An antibody Fv against a Saprospiraceae phage protein

The target was a phage protein from a Saprospiraceae bacterium, with this sequence: MKEPKLFEKAIDWAKKKGFSNIKANTEDYETPVKFARDGEEDQPFIPDITATRLGSKNYVEIALKTDDTARRVSKWKLLSTLAAMKSGKLFLLAPKGHKAFTVDLIKKHHINATVESI

The starting heavy and light chains, each numbered sequentially, were: VH: QVQLVQSGAEVKKPGASVKVSCKASGYTFTDYNIHWVRQAPGQGLEWMGTISPKDGSTNYAQKFQGRVSMTRDTSTSTVYMELSSLRYEDTAVYYCARGEGLRILSGGTVPLGYLAYWGQGTLVTVSS VL: QSVLTQPASVSGSPGQSITISCTGTSSDVLGYYSISWYQQHPGKAPKLMIYEVNKRPSGVSSRFSGSKSGNTASLTISGLQAEDEADYYCFSSISSTKFVFGGGTKLTVL

Predicted structure:
Amino acid sequence: MKEPKLFEKAIDWAKKKGFSNIKANTEDYETPVKFARDGEEDQPFIPDITATRLGSKNYVEIALKTDDTARRVSKWKLLSTLAAMKSGKLFLLAPKGHKAFTVDLIKKHHINATVESI
Amino acid sequence: QVQLVQSGAEVKKPGASVKVSCKASGYTFTDYNIHWVRQAPGQGLEWMGTISPKDGSTNYAQKFQGRVSMTRDTSTSTVYMELSSLRYEDTAVYYCARGEGLRILSGGTVPLGYLAYWGQGTLVTVSS
Amino acid sequence: QSVLTQPASVSGSPGQSITISCTGTSSDVLGYYSISWYQQHPGKAPKLMIYEVNKRPSGVSSRFSGSKSGNTASLTISGLQAEDEADYYCFSSISSTKFVFGGGTKLTVL
Repeated sequence: MKEPKLFEKAIDWAKKKGFSNIKANTEDYETPVKFARDGEEDQPFIPDITATRLGSKNYVEIALKTDDTARRVSKWKLLSTLAAMKSGKLFLLAPKGHKAFTVDLIKKHHINATVESI
Repeated sequence: QVQLVQSGAEVKKPGASVKVSCKASGYTFTDYNIHWVRQAPGQGLEWMGTISPKDGSTNYAQKFQGRVSMTRDTSTSTVYMELSSLRYEDTAVYYCARGEGLRILSGGTVPLGYLAYWGQGTLVTVSS
Repeated sequence: QSVLTQPASVSGSPGQSITISCTGTSSDVLGYYSISWYQQHPGKAPKLMIYEVNKRPSGVSSRFSGSKSGNTASLTISGLQAEDEADYYCFSSISSTKFVFGGGTKLTVL
């Protein structure tokens, strides 16, 4: 569970970038559509934030350092693919101290995403 | 487990129509799209289209638009592919396959993925 | 239009490794959740060998592996065996409604 403060910053970022129909995996927001692999319904992928702009579907993830790199890489690859199919993008919002790790991670795993500071 | 069983071989004359069935079992029929793929003798695999059994919606490759119709019967867990105005070059093995990968947790499928489960194929021969 | 290009044929000797390429028109066509590979022996239905770029279904030998770099996906078969002689196809869902197979590659084991 990510801190509500980080969600506030990420949602503010999305609003300032002109996104609408914002859903977020935090209190007071409609939860984004959940995905699961067949047979792994108890381990869903829940996007942090989804939003639309000019008819595109976009995914916004709060990018933190963590030990669960493999699952996060799988999630980001999924969201990147889904975004591309809907003419949108995956945005990875990194707080102070997390951006360099995030950039290295997506480079290592060849993830098509835009990294920005929050 | 998951099975897709297709109807038997057909011989048709040019200008006729053929309707191939694909009966699904071993899973929740409405949770996965069914694809139709054909293969002419000595040729590669050719995607024809997809049907969503949930609502019957379809998407066809442009090459077959206007000649192909895909339908389903949820009460028998069966999809159908009908190809009309048959030509000699429509001679092929026709496969159904289940779209696989991810699902929306509240129901349905994501239109991403791969074809893990295939029917046995149905040979359709168009000859005079 | 063919969006995915494969070589028409490849060959190798038993025990060798070979790679079959699948090149799209752009890297967006070959998304990580879109790319899969199929093996087909004569007279049989295709069999899924690799999905999501590099994952193997249960029952598929670890000799089969997949990768992607830019707009090219690759299927690698190590320790070639006679039974690997077959046709191989890549497949991608290039939009929410449109899907395509590569033209296929005939693998001959010499």

All structures and binding effects here came from computation rather than measurement.

We began with two light-chain mutations, Y to V at position 32 and Y to S at position 33. Light Y32 lay against target K77 and H110, while light Y33 touched target R37, K77 and L78 and hydrogen-bonded to the backbone of S74. In this variant, the predicted interaction with the target was weakened. Neither small replacement held a steady contact, and the binder shifted. At least one of the rings probably helped anchor it.

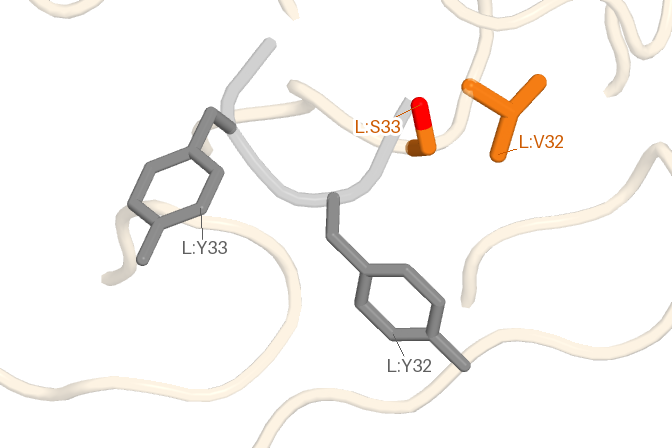
Light Y to V at 32 and Y to S at 33, with the old binder laid onto the new pose, old side chains gray, new ones orange, and no target residue (blue in the close-ups) near enough to draw. Only one of the repeated predictions is pictured each time, with dashes for its possible hydrogen bonds; the description keeps to bonds found in a majority of the models.

The next variant combined Y to H at heavy position 32, which rested on target D38, with Y to K at light position 33. What the pair produced was much weaker predicted binding. No reliable pose emerged. A lysine beside target R37 and K77 might be repelled, although the histidine could also have contributed.

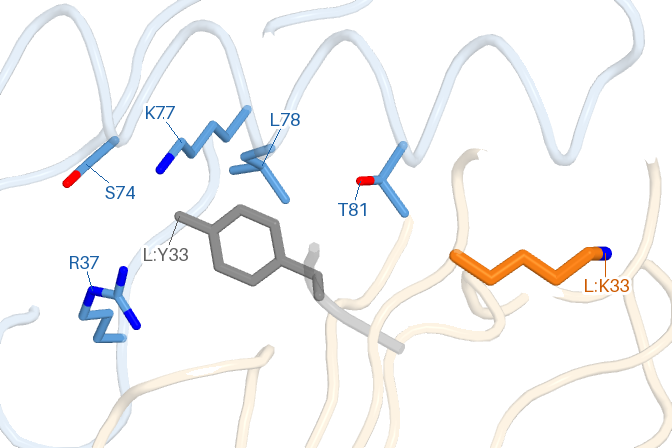
Light Y to K at 33, laid onto the parent's pose, with target R37, S74, K77 and L78.

We then had Y to F at light position 32, beside target K77 and H110. With this mutation, the modelled binder appeared to bind about as tightly. Phenylalanine kept both neighbors, suggesting that the ring was enough in this setting. The starting design remained the parent.

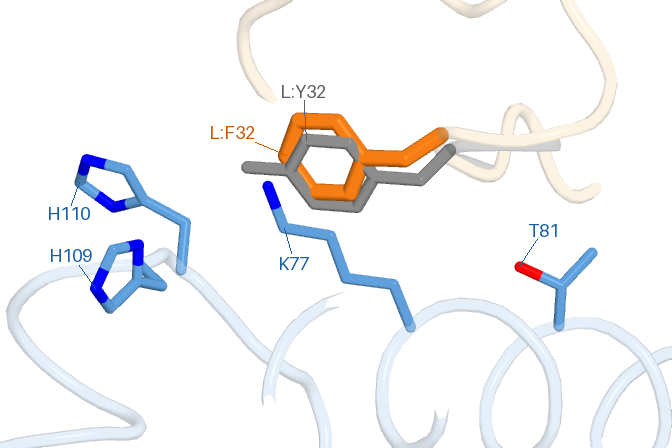
Light Y to F at 32, with target K77, T81, H109 and H110.

In the heavy chain's third binding loop, CDR-H3, L to I at position 102 came with R to L at position 103. Heavy L102 sat among target A36, R37, F45 and L78. Heavy R103 paired its backbone with target A36 and formed a salt bridge with E41. In this variant, the computed interaction was greatly weakened. The binder had no dependable placement. Losing the charge, or branching the side chain at 102 closer to the backbone, could each have been responsible.

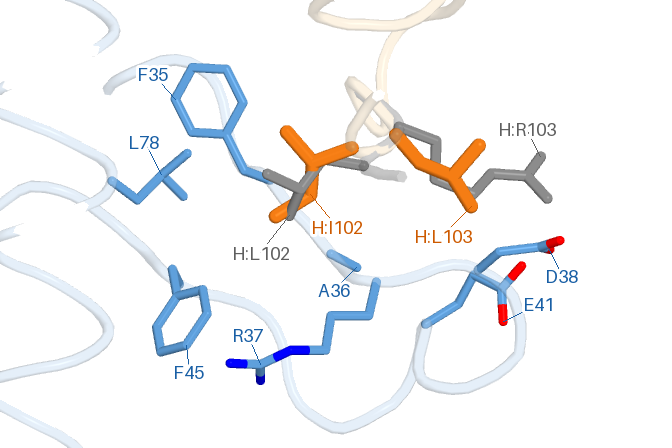
Heavy L to I at 102 and R to L at 103, with target A36, R37, E41, F45 and L78.

One step along came I to F at heavy position 104, which touched target V33 and F35. What this produced was weaker predicted binding. The ring kept those partners and reached target L82, but the pose moved. Heavy V110 picked up target L82 and M85, while heavy L102 lost target A36 and F45 and heavy L112 lost target L82. The extra bulk seems to have unseated its neighbors.

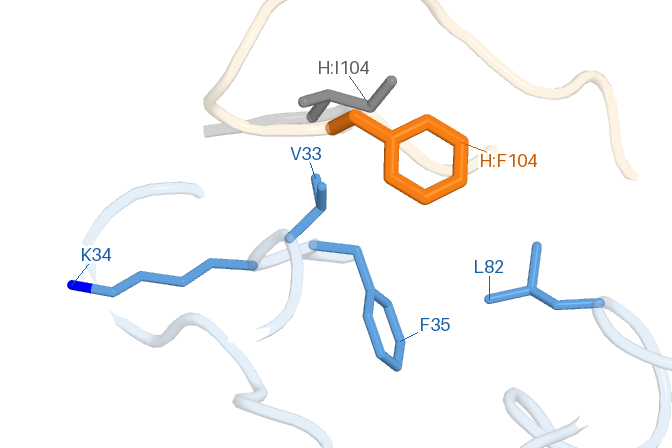
Heavy I to F at 104, with target V33, K34, F35 and L82.

Next, R to I at heavy position 98, which had no stable target contact, accompanied Y to R at light position 33, the ring by target K77 and L78. With these mutations, the modelled binder appeared to bind far less tightly. There was no trustworthy pose from which to apportion the loss.

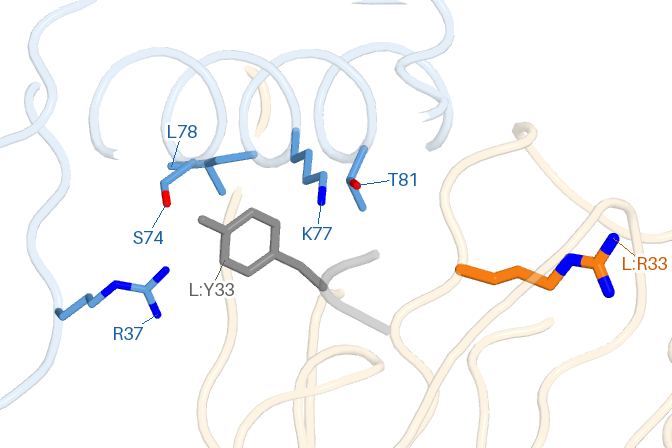
Light Y to R at 33, laid onto the parent's pose, with target R37, S74, K77 and L78.

Y to R at light position 33 was then tried alone, again replacing the ring and its hydrogen bond to target S74. In this variant, the predicted interaction was severely weakened. The arginine found no lasting partner, the binder moved, and heavy G101 lost its backbone bond to target D38. This mutation was therefore sufficient for a large loss, plausibly because it removed a well-seated ring and brought positive charge toward target R37 and K77.

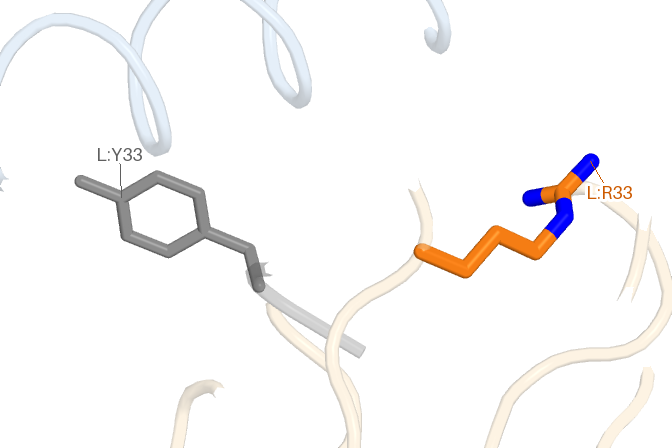
Light Y to R at 33, with the old binder laid onto the new pose and no target residue near enough to draw.

Then came L to F at heavy position 102, amid target A36, R37, F45 and L78. What this mutation produced was tighter predicted binding, and the variant became the parent. Phenylalanine kept the same partners and probably filled the largely nonpolar space more completely. Elsewhere, light Y32 gained a hydrogen bond to the backbone of target H110, and light Y33 lost touch with target R37.

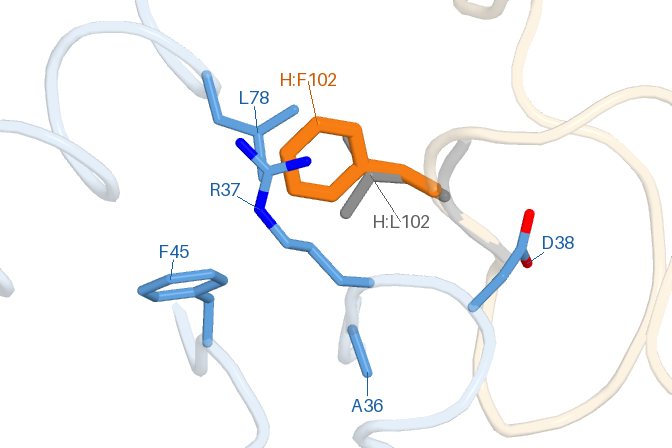
Heavy L to F at 102, with target A36, R37, F45 and L78.

On that parent we had R to Y at heavy position 103, where the arginine now formed salt bridges with both target D38 and E41. With tyrosine, the modelled binder appeared to bind less tightly. It kept the backbone bond to target A36 and hydrogen-bonded to E41, but the salt bridges were gone, and heavy E100 now lay near the similarly charged target D38. A neutral hydroxyl was apparently a poor substitute for positive charge at this acidic patch.

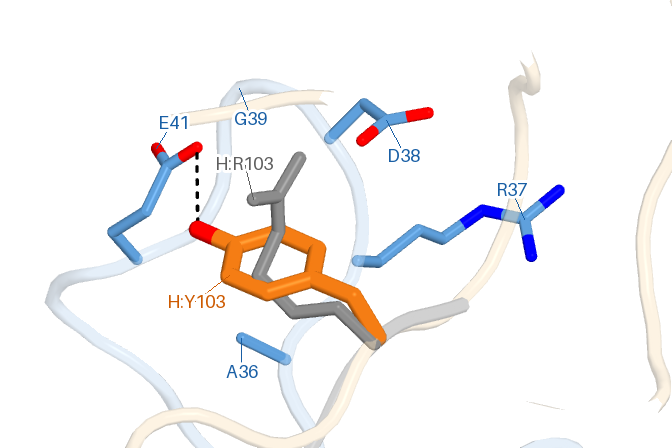
Heavy R to Y at 103, with target A36, D38 and E41.

The following variant joined G to A at heavy position 101 with Y to F at light position 32. The glycine hydrogen-bonded through its backbone to target D38, and the tyrosine touched target K77 and H110 and bonded to the latter's backbone. Here the computed interaction was greatly weakened. The pose shifted, leaving alanine only grazing target D38 and phenylalanine only grazing target K77. The earlier tolerance of phenylalanine cast suspicion on the alanine, but this parent's tyrosine had a hydrogen bond to lose.

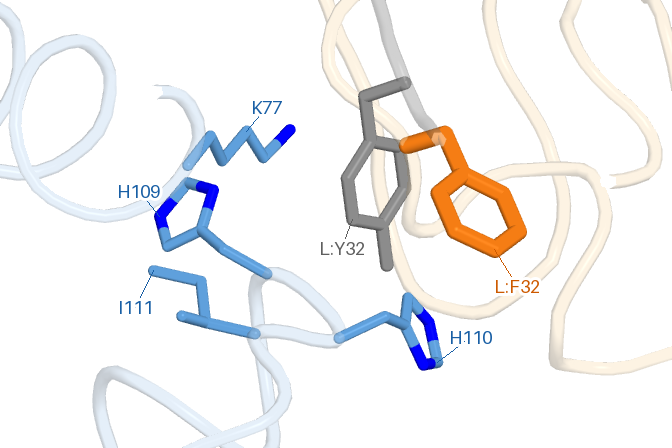
Light Y to F at 32, with target K77, H109, H110 and I111.

Next were P to L at heavy position 111, which lay on target M85, and S to D at light position 96, which lay on target K86. What they produced together was tighter predicted binding, and both passed into the new parent. The leucine settled against target F35 and L82, while the aspartate only brushed target M85 and K86, with no salt bridge. Better hydrophobic packing was a plausible reason, but neither mutation was tested alone.

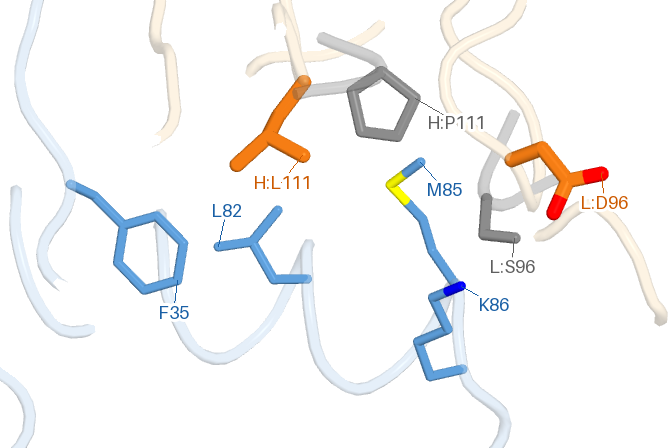
Heavy P to L at 111 and light S to D at 96, with target F35, L82, M85 and K86.

We then had G to F at heavy position 101 and R to L at heavy position 103. Both residues engaged target D38, the glycine through its backbone and the arginine through a salt bridge. With this pair, the modelled binder appeared to bind far less tightly. No convincing pose was found. Crowding at 101 and lost charge at 103 were both possible causes.

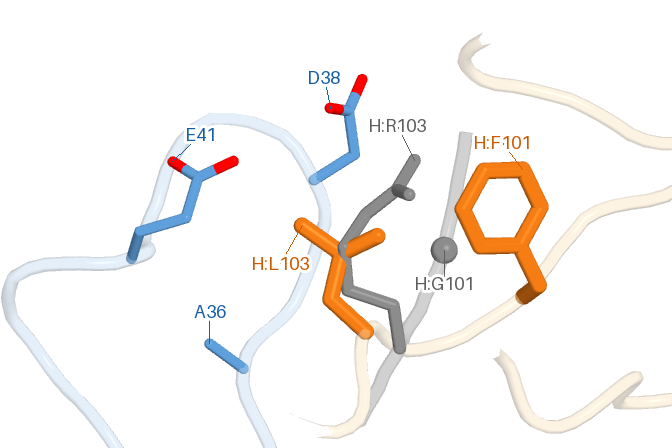
Heavy G to F at 101 and R to L at 103, with target A36, D38 and E41.

Another variant made F to V at heavy position 102, where the ring now touched target R37, F45 and L78. The predicted interaction was sharply weakened. Valine still met target R37 and L78 but no longer reached F45. Together with leucine and phenylalanine, it suggested that this site rewarded a side chain large enough to fill it.

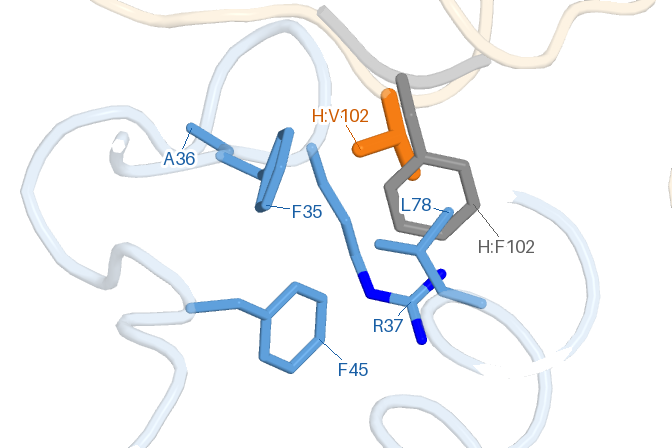
Heavy F to V at 102, with target R37, F45 and L78.

G to A at heavy position 101, the backbone partner of target D38, was then made by itself. What it produced was much weaker predicted binding. The binder had no reliable pose. A single methyl group sufficed, perhaps because there was no room for it or because the loop needed a backbone shape that glycine adopts most easily.

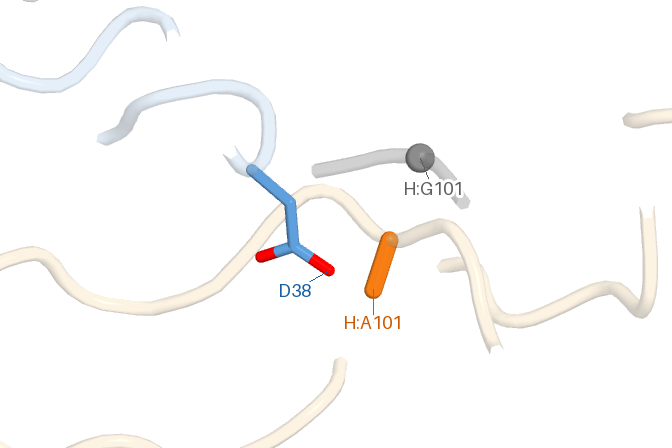
Heavy G to A at 101, with target D38.

The same G to A at heavy position 101 was also paired with I to V at heavy position 104, which rested on target V33 and F35. With both, the modelled binder appeared to bind much less tightly. In a shifted pose, alanine kept only part of the hydrogen bonding to target D38, valine touched F35 but not V33, and light Y33 lost its bond to target S74. Trimming position 104 evidently did not make up for the alanine.

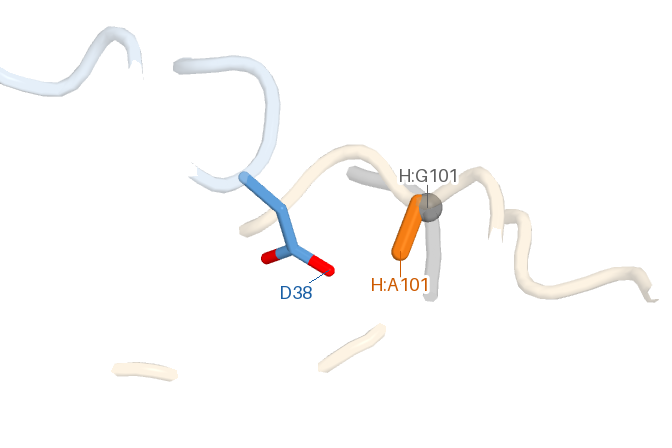
Heavy G to A at 101 in the variant with I to V at 104, with target D38.

Then L to D at heavy position 105 came with Y to R at light position 33. The leucine paired its backbone with target K34 and lay against K34, E41 and P44, and the tyrosine engaged target S74, K77 and L78. In this variant, the computed interaction was greatly weakened. No credible pose remained. Aspartate might have been repelled by target E41, but the arginine had already caused a large loss alone, so the aspartate's share was unknown.

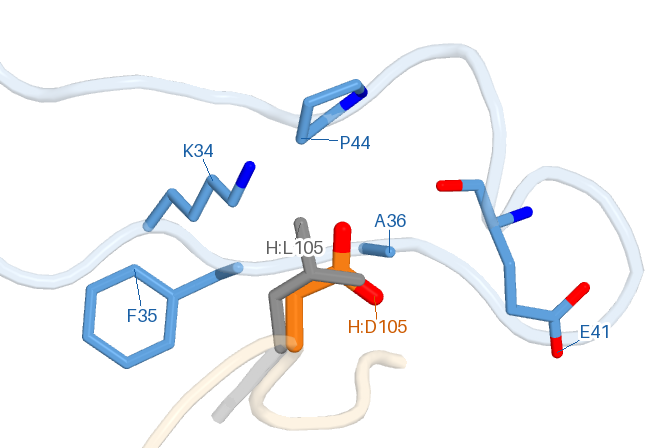
Heavy L to D at 105, with target K34, A36, E41 and P44.

The best design carried L to F at heavy 102, P to L at heavy 111 and S to D at light 96, and was predicted to bind far better than the starting design, with a confidently modelled interface. Its sequences were: VH: QVQLVQSGAEVKKPGASVKVSCKASGYTFTDYNIHWVRQAPGQGLEWMGTISPKDGSTNYAQKFQGRVSMTRDTSTSTVYMELSSLRYEDTAVYYCARGEGFRILSGGTVLLGYLAYWGQGTLVTVSS VL: QSVLTQPASVSGSPGQSITISCTGTSSDVLGYYSISWYQQHPGKAPKLMIYEVNKRPSGVSSRFSGSKSGNTASLTISGLQAEDEADYYCFSSISDTKFVFGGGTKLTVL

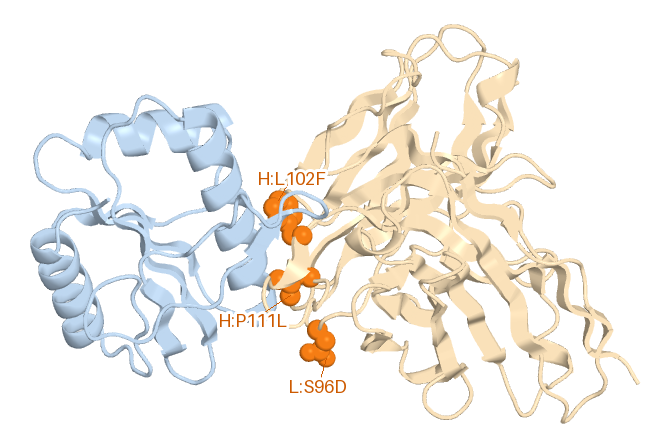
The final complex, with the target pale blue, the binder pale orange and the side chains that differ from the start as orange spheres.

So what did this target want? The predictions favored a CDR-H3 whose backbone, at heavy 101, 103 and 105, bonded along target D38, A36 and K34. They favored glycine at heavy 101, a large hydrophobic ring at heavy 102 reaching target F45, and arginine at heavy 103 by the acidic patch. Isoleucine suited heavy 104 better than phenylalanine. Leucines at heavy 105, 111 and 112 supplied further packing, the last two against the target helix bearing L82, though none was tested in isolation.

On the light chain, the predictions favored tyrosine at 33 and an aromatic ring at 32, both beside target K77, while light E52 paired with target R37 in the final model. They argued against any side chain at heavy 101, a small one at heavy 102, loss of the charge at heavy 103, and a positive charge at light 33.